# Interface edits in a nanobody against a DUF1642 protein

The starting design is a 125-residue nanobody (VHH) with no reliably predicted position on its target, a bacterial DUF1642 domain-containing protein. All structures and binding changes come from a model's assessment of each interface, not from measurement.

Target sequence: VDAVSNGYKVKKEQLYKVVIDHKYLVQLFSGRTDARLVEYEELTNWHDSAYKLTESVIKSIDERYWPFAVKVEG

Starting nanobody: QVQLVESGGGLVQAGGSLRLACIASGRTSSILAEAWFRQAPGKEREFVAAILWSGGSTYYGESVKGRFTISRDNAKNTVYLQMNRLKPEDTAVYFCAAITKDRIPSENDESYDFWGQGTQVTVSS

The predicted pose of the binder on its target:
């Protein structure tokens, strides 16, 4: 559900997957910088929001991950 | 669609131990993480501990770190909170909470979709 505030529409942020050497960056806990690179086959153990991340979240974990970000389609 | 029932609360003397259990039922395969919160009379609800069902990572509030341990028994769909070296300030109603939506856990109670009814823990001096 989209939110509208003060005469402008809050847009959904683009989500990204960070992929390094065939592994995926997973955020473990919101508000913390805990993260792990996991094999593709292990992603089913994680909910989507753990690895489909916004630019700001990726940079907060470590700015060096940003160049490896790939847009999530859809 | 997920029901959580806490148990194990009670009266204990300071320095003692209790083990709380949170038994999940319903669509338990959809649970991504489970946490404990507590609320003392007249105070805001406070994060205690969380455990990720995948990978088993654990997180603790600063006031309980080193004294409390959260763990999971997959066979029983049960998450435990082992509380050691209890203090009077640990007195509170303890709530189990679960997240089953497309979000990750946090210390913010608004992140959690399902809640138990709570179990009272009273620590006497």
């Amino acid at each position: 559900v989209d939110a509208v505030s003060n005469g402008y529409k809050v847009k959904k942020e683009q989500l990204y997957k960070v992929v390094i050497d065939h592994k995926y960056l997973v955020q473990l806990f919101s508000g913390r910088t805990d993260a792990r690179l996991v094999e593709y086959e292990e992603l089913t153990n994680w909910h989507d929001s753990a690895y489909k991340l916004t630019e700001s979240v990726i940079k907060s974990i470590d700015e060096r991950y940003w160049p490896f970000a790939v847009k999530v389609e859809g | 669609q997920v029901q959580l029932v806490e148990s194990g609360g009670g009266l204990v003397q300071a320095g003692g131990s209790l083990r709380l259990a949170c038994i999940a039922s319903g669509r338990t395969s959809s649970i991504l993480a489970e946490a404990w919160f507590r609320q003392a009379p007249g105070k805001e609800r406070e994060f205690v501990a969380a455990i990720l069902w995948s990978g088993g990572s654990t997180y603790y509030g600063e006031s309980v770190k080193g004294r409390f341990t959260i763990s999971r028994d997959n066979a029983k769909n049960t998450v435990y909170l082992q509380m050691n070296r209890l203090k009077p300030e640990d007195t509170a109603v303890y709530f189990c909470a679960a997240i089953t939506k497309d979000r990750i856990p946090s210390e913010n109670d608004e992140s959690y979709d399902f809640w138990g009814q709570g179990t009272q823990v009273t620590v006497s001096s």

Residues are numbered sequentially along each chain, not by an antibody scheme. Each variant is built on, and compared with, the best design so far, called the baseline.

## 1. R103N and P105N

For the CDR3 edits R103N and P105N, the predicted verdict is an impaired binder. Neither this variant nor the starting design is placed with confidence, so contacts cannot explain the decline. Both edits are discarded.

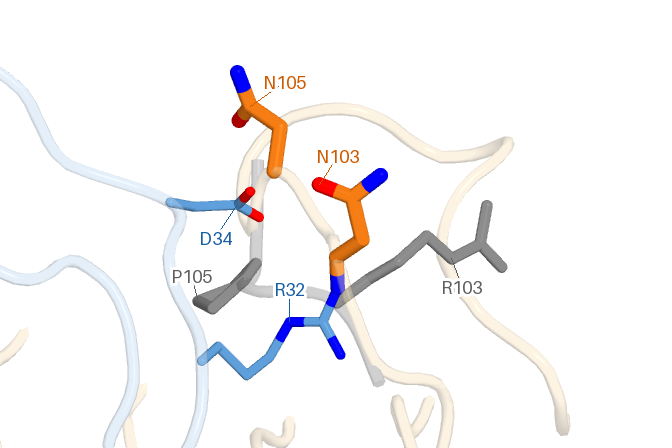
R103N and P105N near target R32 and D34, with the old binder laid onto the new pose, old side chains gray, new ones orange and target residues blue. Only one of the repeated predictions is pictured each time, with dashes for its possible hydrogen bonds; the description keeps to bonds found in a majority of the models.

## 2. I104W

With I104W in CDR3, the modelled interaction gains strength over the baseline. A defined pose emerges, in which the tryptophan hydrogen-bonds to the backbone of target Q27 and lies against Q27, F29, S30, S49 and A50. Its broad indole ring plausibly anchors the loop. I104W is carried forward.

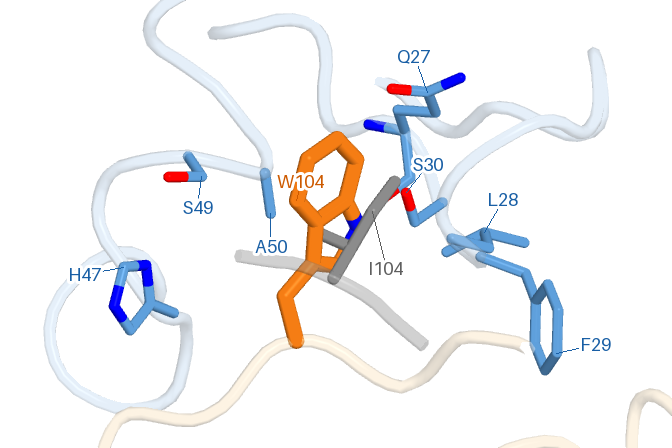
I104W among target Q27, F29, S30, S49 and A50.

## 3. L52S and Y59R

Our model suggests that L52S with Y59R, both in CDR2, greatly hinders recognition. In the baseline, L52 meets target L28, while Y59 covers target F29, R32 and D34. The variant has no dependable pose, perhaps because nonpolar contact is lost, although neither edit can be blamed individually.

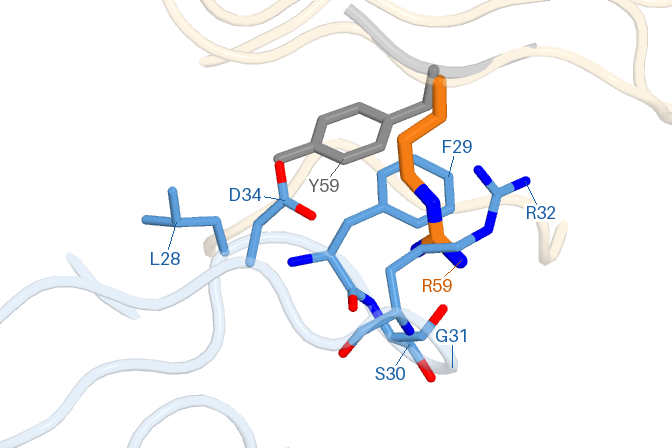
Y59R laid onto the earlier design's pose, near target L28, F29, R32 and D34.

## 4. A50R

The computed binding outlook for A50R in CDR2 is strongly negative. The binder's alanine sits against target F29, and with arginine the placement becomes uncertain. A long, charged side chain probably cannot fit beside that aromatic ring.

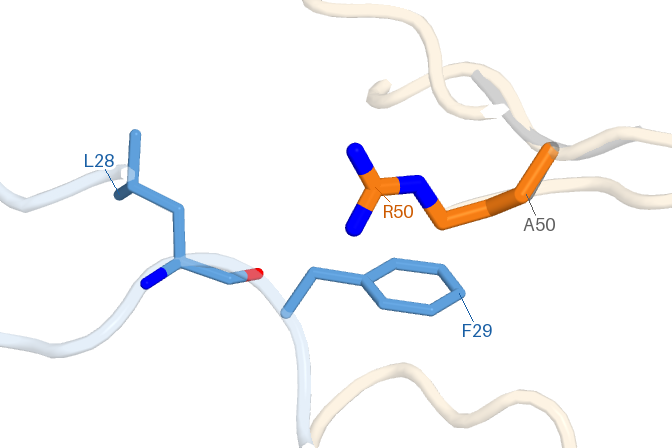
A50R laid onto the earlier design's pose, beside target L28 and F29.

## 5. Y59F and S106P

According to the structural model, Y59F in CDR2 with S106P in CDR3 sharply decreases binding. Beforehand, Y59 rests on target F29, R32 and D34, and S106 grazes target F29 and S30. Afterwards, no reliable pose remains. The missing tyrosine hydroxyl, proline's backbone constraint or both could be responsible.

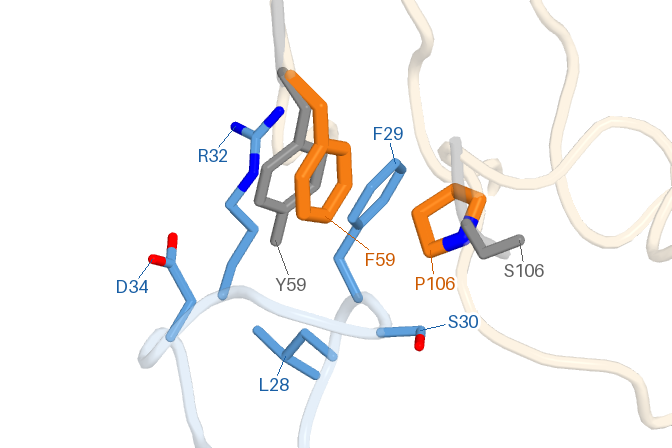
Y59F and S106P laid onto the earlier design's pose, near target F29, S30, R32 and D34.

## 6. L52T and Y59I

The CDR2 pair L52T and Y59I yields a binder predicted to be impaired. Both edits introduce β-branched side chains, which are bulky near the backbone, where the baseline meets target L28, F29, R32 and D34. The new pose is too uncertain to interpret.

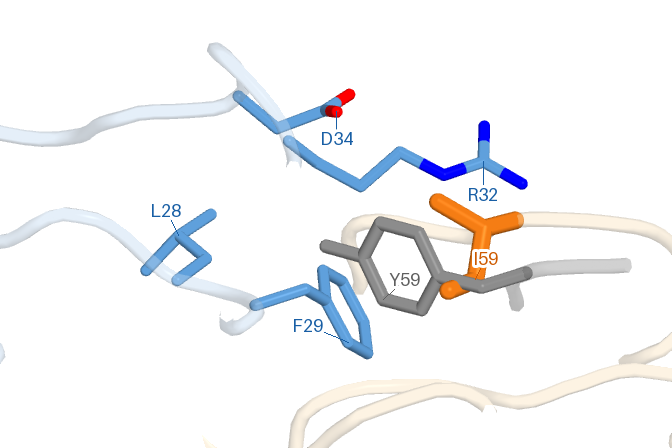
Y59I with target L28, F29, R32 and D34.

## 7. Y59T

With Y59T alone, the modelled interaction loses strength. Threonine keeps contact with target F29 and R32 and hydrogen-bonds to R32, but no longer reaches D34. Binder L52 gains target F29 and W46, while binder F47 and E107 lose F29. This mixed exchange offers no clear cause, and the baseline stands.

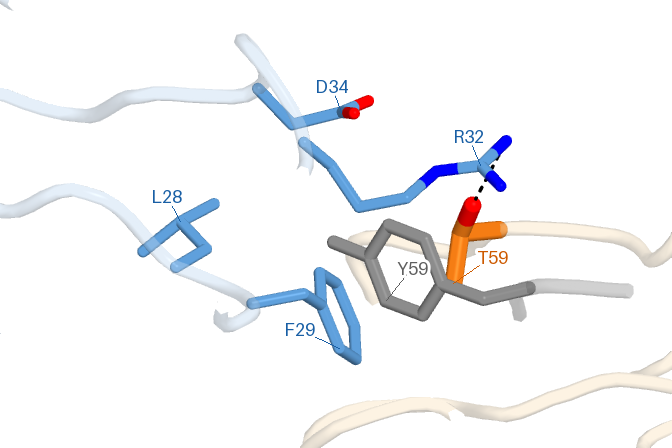
Y59T beside target L28, F29, R32 and D34.

## 8. P105R

Our model suggests that P105R in CDR3 severely hinders recognition. Proline lies against target F29 and shares a backbone hydrogen bond with target S30, whereas the arginine variant cannot be placed reliably. The proline ring may both supply nonpolar contact and shape the loop for that bond.

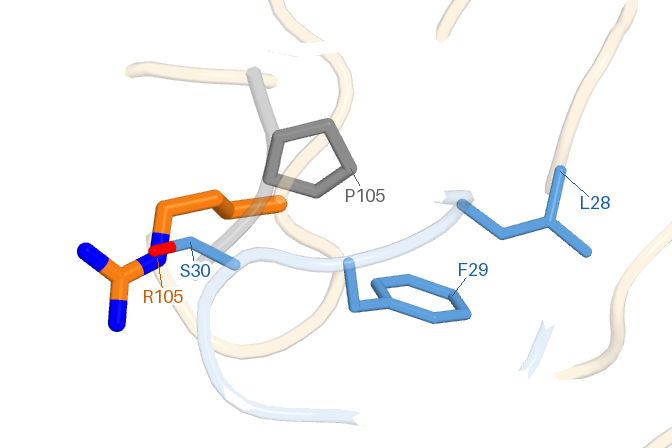
P105R with target L28, F29 and S30.

## 9. W104K

For W104K in CDR3, the predicted binding outlook is negative. Lysine still contacts target S30, S49 and A50, and hydrogen-bonds to Q27 and the S49 backbone. However, tryptophan's packing against Q27 and F29 disappears, suggesting that polar bonds do not replace the broad ring.

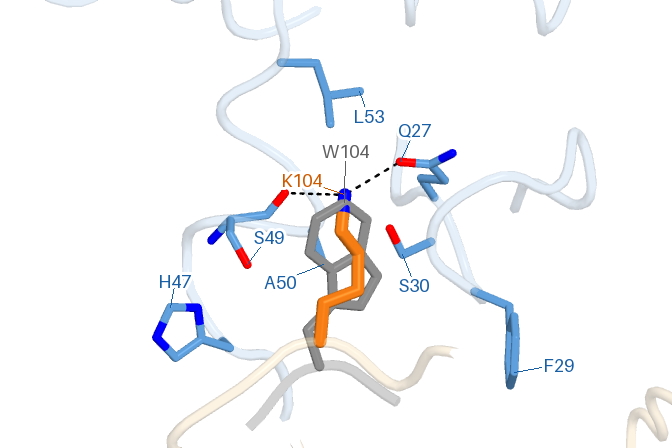
W104K among target Q27, F29, S30, S49 and A50.

## 10. Y59M and D102F

According to the structural model, Y59M in CDR2 with D102F in CDR3 decreases binding. In the baseline, Y59 contacts target F29, R32 and D34, and the D102 backbone hydrogen-bonds to target H47. The variant lacks a trustworthy pose, and the effects of its edits cannot be separated.

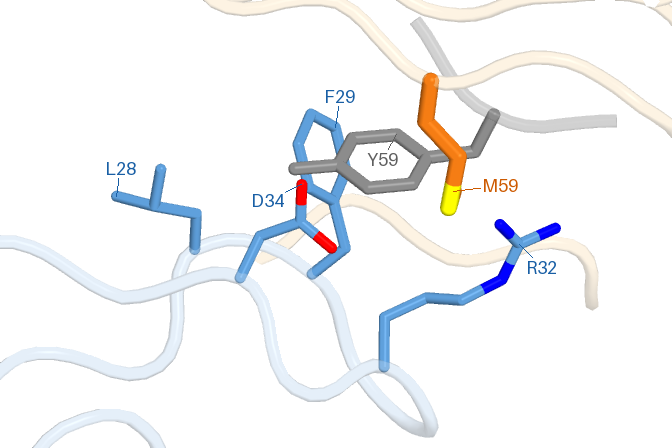
Y59M near target L28, F29, R32 and D34.

## 11. G55L

For G55L in CDR2, the predicted verdict is a much improved binder. Glycine only brushes target R36, whereas leucine reaches L28, R36 and W46. It probably buries nonpolar surface that glycine, having no side chain, leaves exposed. G55L joins I104W in the baseline.

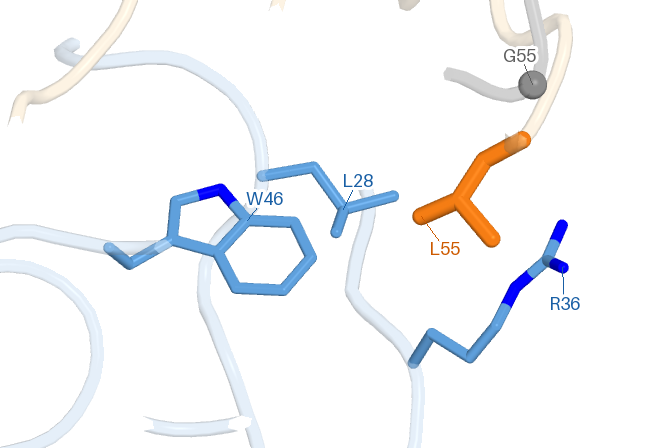
G55L with target L28, R36 and W46.

## 12. D102E

The interaction made by the CDR3 variant D102E is expected to lose strength. Aspartate shares a backbone hydrogen bond with target N45, while glutamate merely skims T44, N45 and H47. Binder L55 also loses target W46, and binder W104 loses target F29. Because the charge is unchanged, the extra length may be displacing the loop.

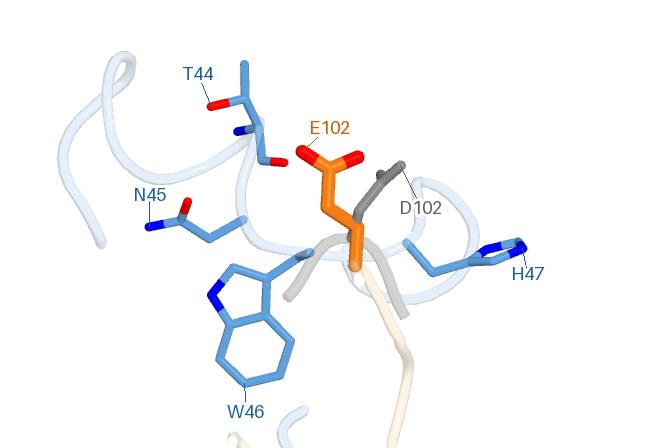
D102E beside target T44, N45, W46 and H47.

## 13. E107G

Our model suggests that E107G in CDR3 greatly hinders recognition. Glutamate leans on target F29 and forms a salt bridge with target R32. Glycine retains only a glancing contact with F29, which binder W104 no longer reaches. Lost charge pairing and added loop flexibility may both contribute.

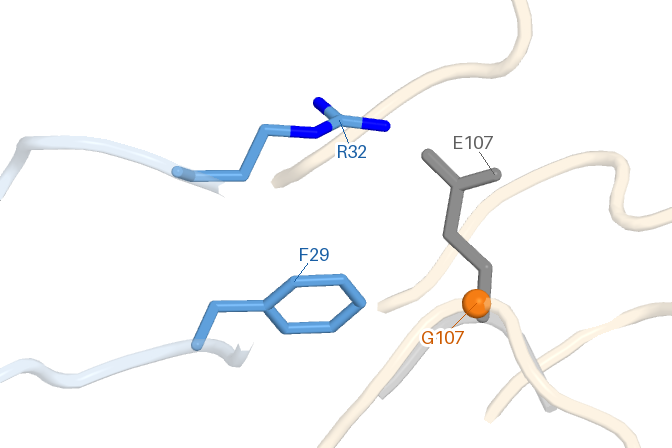
E107G with target F29 and R32.

## 14. S106W

The computed binding outlook for S106W in CDR3 is strongly negative. Serine makes only faint contact with target F29 and S30, yet tryptophan leaves the pose unresolved. Light contact need not mean spare room, and the indole may crowd the loop.

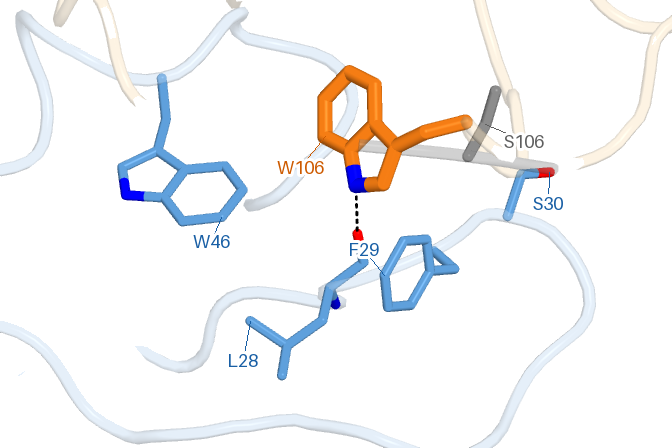
S106W near target L28, F29, S30 and W46.

## 15. D102I

According to the structural model, D102I in CDR3 markedly decreases binding. Isoleucine settles against target T44, N45 and W46, and binder W104 gains target H47. However, the backbone hydrogen bonds from binder 102 to N45 and binder R103 to H47 vanish. Binder L32 and K101 also lose W46 and N45, respectively. Added packing apparently cannot compensate for disrupted backbone pairing.

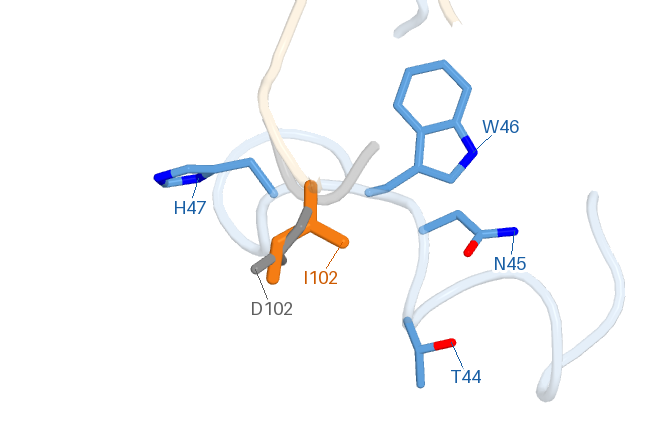
D102I beside target T44, N45, W46 and H47.

## 16. S57D and Y59L

The CDR2 pair S57D and Y59L yields a binder predicted to be improved. Where serine grazes target L28, D34 and R36, aspartate rests against L28 and forms a salt bridge with R36. Leucine keeps tyrosine's contacts with target F29 and R32 but gives up D34, including a hydrogen bond.

Nearby, binder L52 gains target F29 and W46, binder L55 trades L28 and W46 for E42, and binder F47 loses F29. The salt bridge is a plausible contributor, but neither edit is tested alone. Both are carried forward.

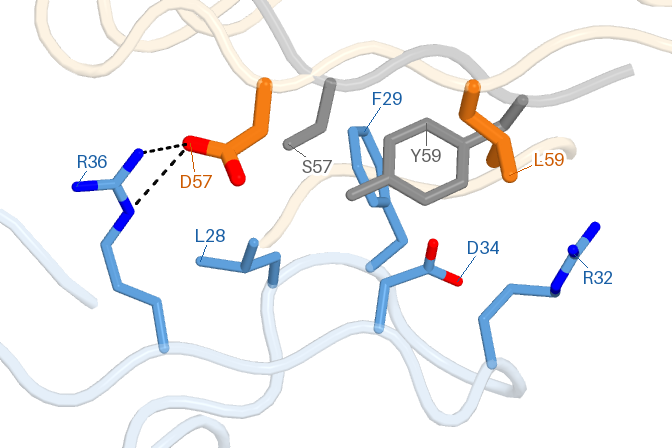
S57D and Y59L with target L28, F29, R32, D34 and R36.

## 17. W104Y

With W104Y in CDR3, the modelled interaction becomes far weaker. Tyrosine hydrogen-bonds to target Q27 and contacts S30, H47, S49 and A50, but lacks tryptophan's packing against Q27, F29 and W46. Binder L32 and L52 also lose W46, and binder A50 loses F29. Despite gains elsewhere, including a salt bridge from binder R103 to target E42, the smaller ring seems a poorer anchor.

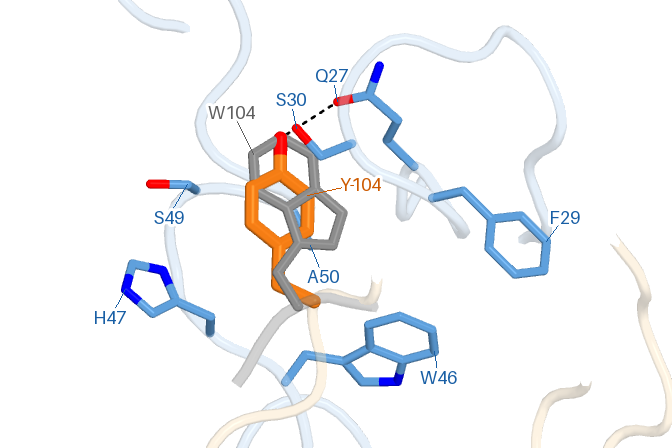
W104Y among target Q27, F29, S30, W46, H47, S49 and A50.

## 18. L59I

Our model suggests that L59I in CDR2 strongly hinders recognition. Both isomers touch target F29 and R32, so local contacts do not explain the result. Binder L32, L55 and K101 lose target W46, E42 and N45, respectively, while binder R103 gains W46. β-branching may shift how the nanobody sits. Leucine is retained.

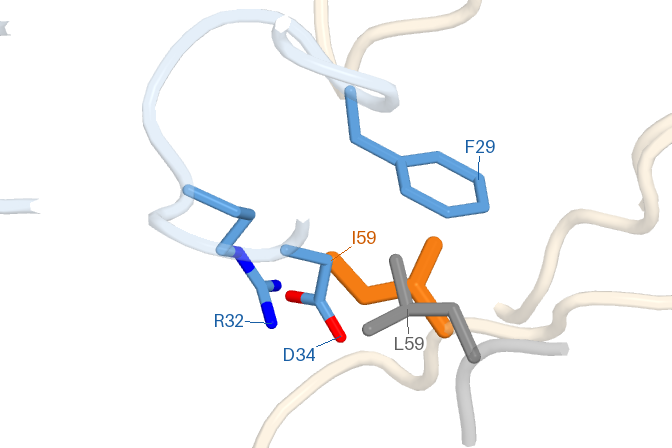
L59I beside target F29, R32 and D34.

## Best design and target preferences

The best design carries G55L, S57D, Y59L and I104W. It has a confidently modelled interface and is predicted to bind far better than the starting design.

Final nanobody: QVQLVESGGGLVQAGGSLRLACIASGRTSSILAEAWFRQAPGKEREFVAAILWSLGDTLYGESVKGRFTISRDNAKNTVYLQMNRLKPEDTAVYFCAAITKDRWPSENDESYDFWGQGTQVTVSS

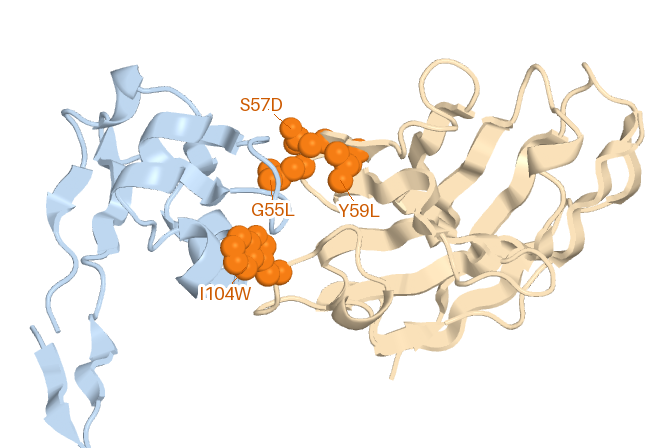
The final complex, with the target pale blue, the binder pale orange and side chains that differ from the start as orange spheres.

The predictions favor a binder that covers target L28, F29 and W46 with nonpolar side chains and offers acidic partners to target R32 and R36. In CDR3, this means tryptophan at 104, proline at 105 and glutamate at 107, with D102 and R103 positioned for backbone pairing with target N45 and H47. In CDR2, it means a small residue at 50 and leucine at 55, alongside the retained L52. D57 and L59 are supported as a pair.

The predictions disfavor arginine at binder positions 50 or 105, lysine or tyrosine at 104, a bulky ring at 106, glycine at 107 and β-branching at 59. They also argue against trading backbone hydrogen bonds for extra packing at 102. Even conservative edits such as D102E and L59I weaken predicted binding, so side-chain shape appears to matter alongside charge and hydrophobicity.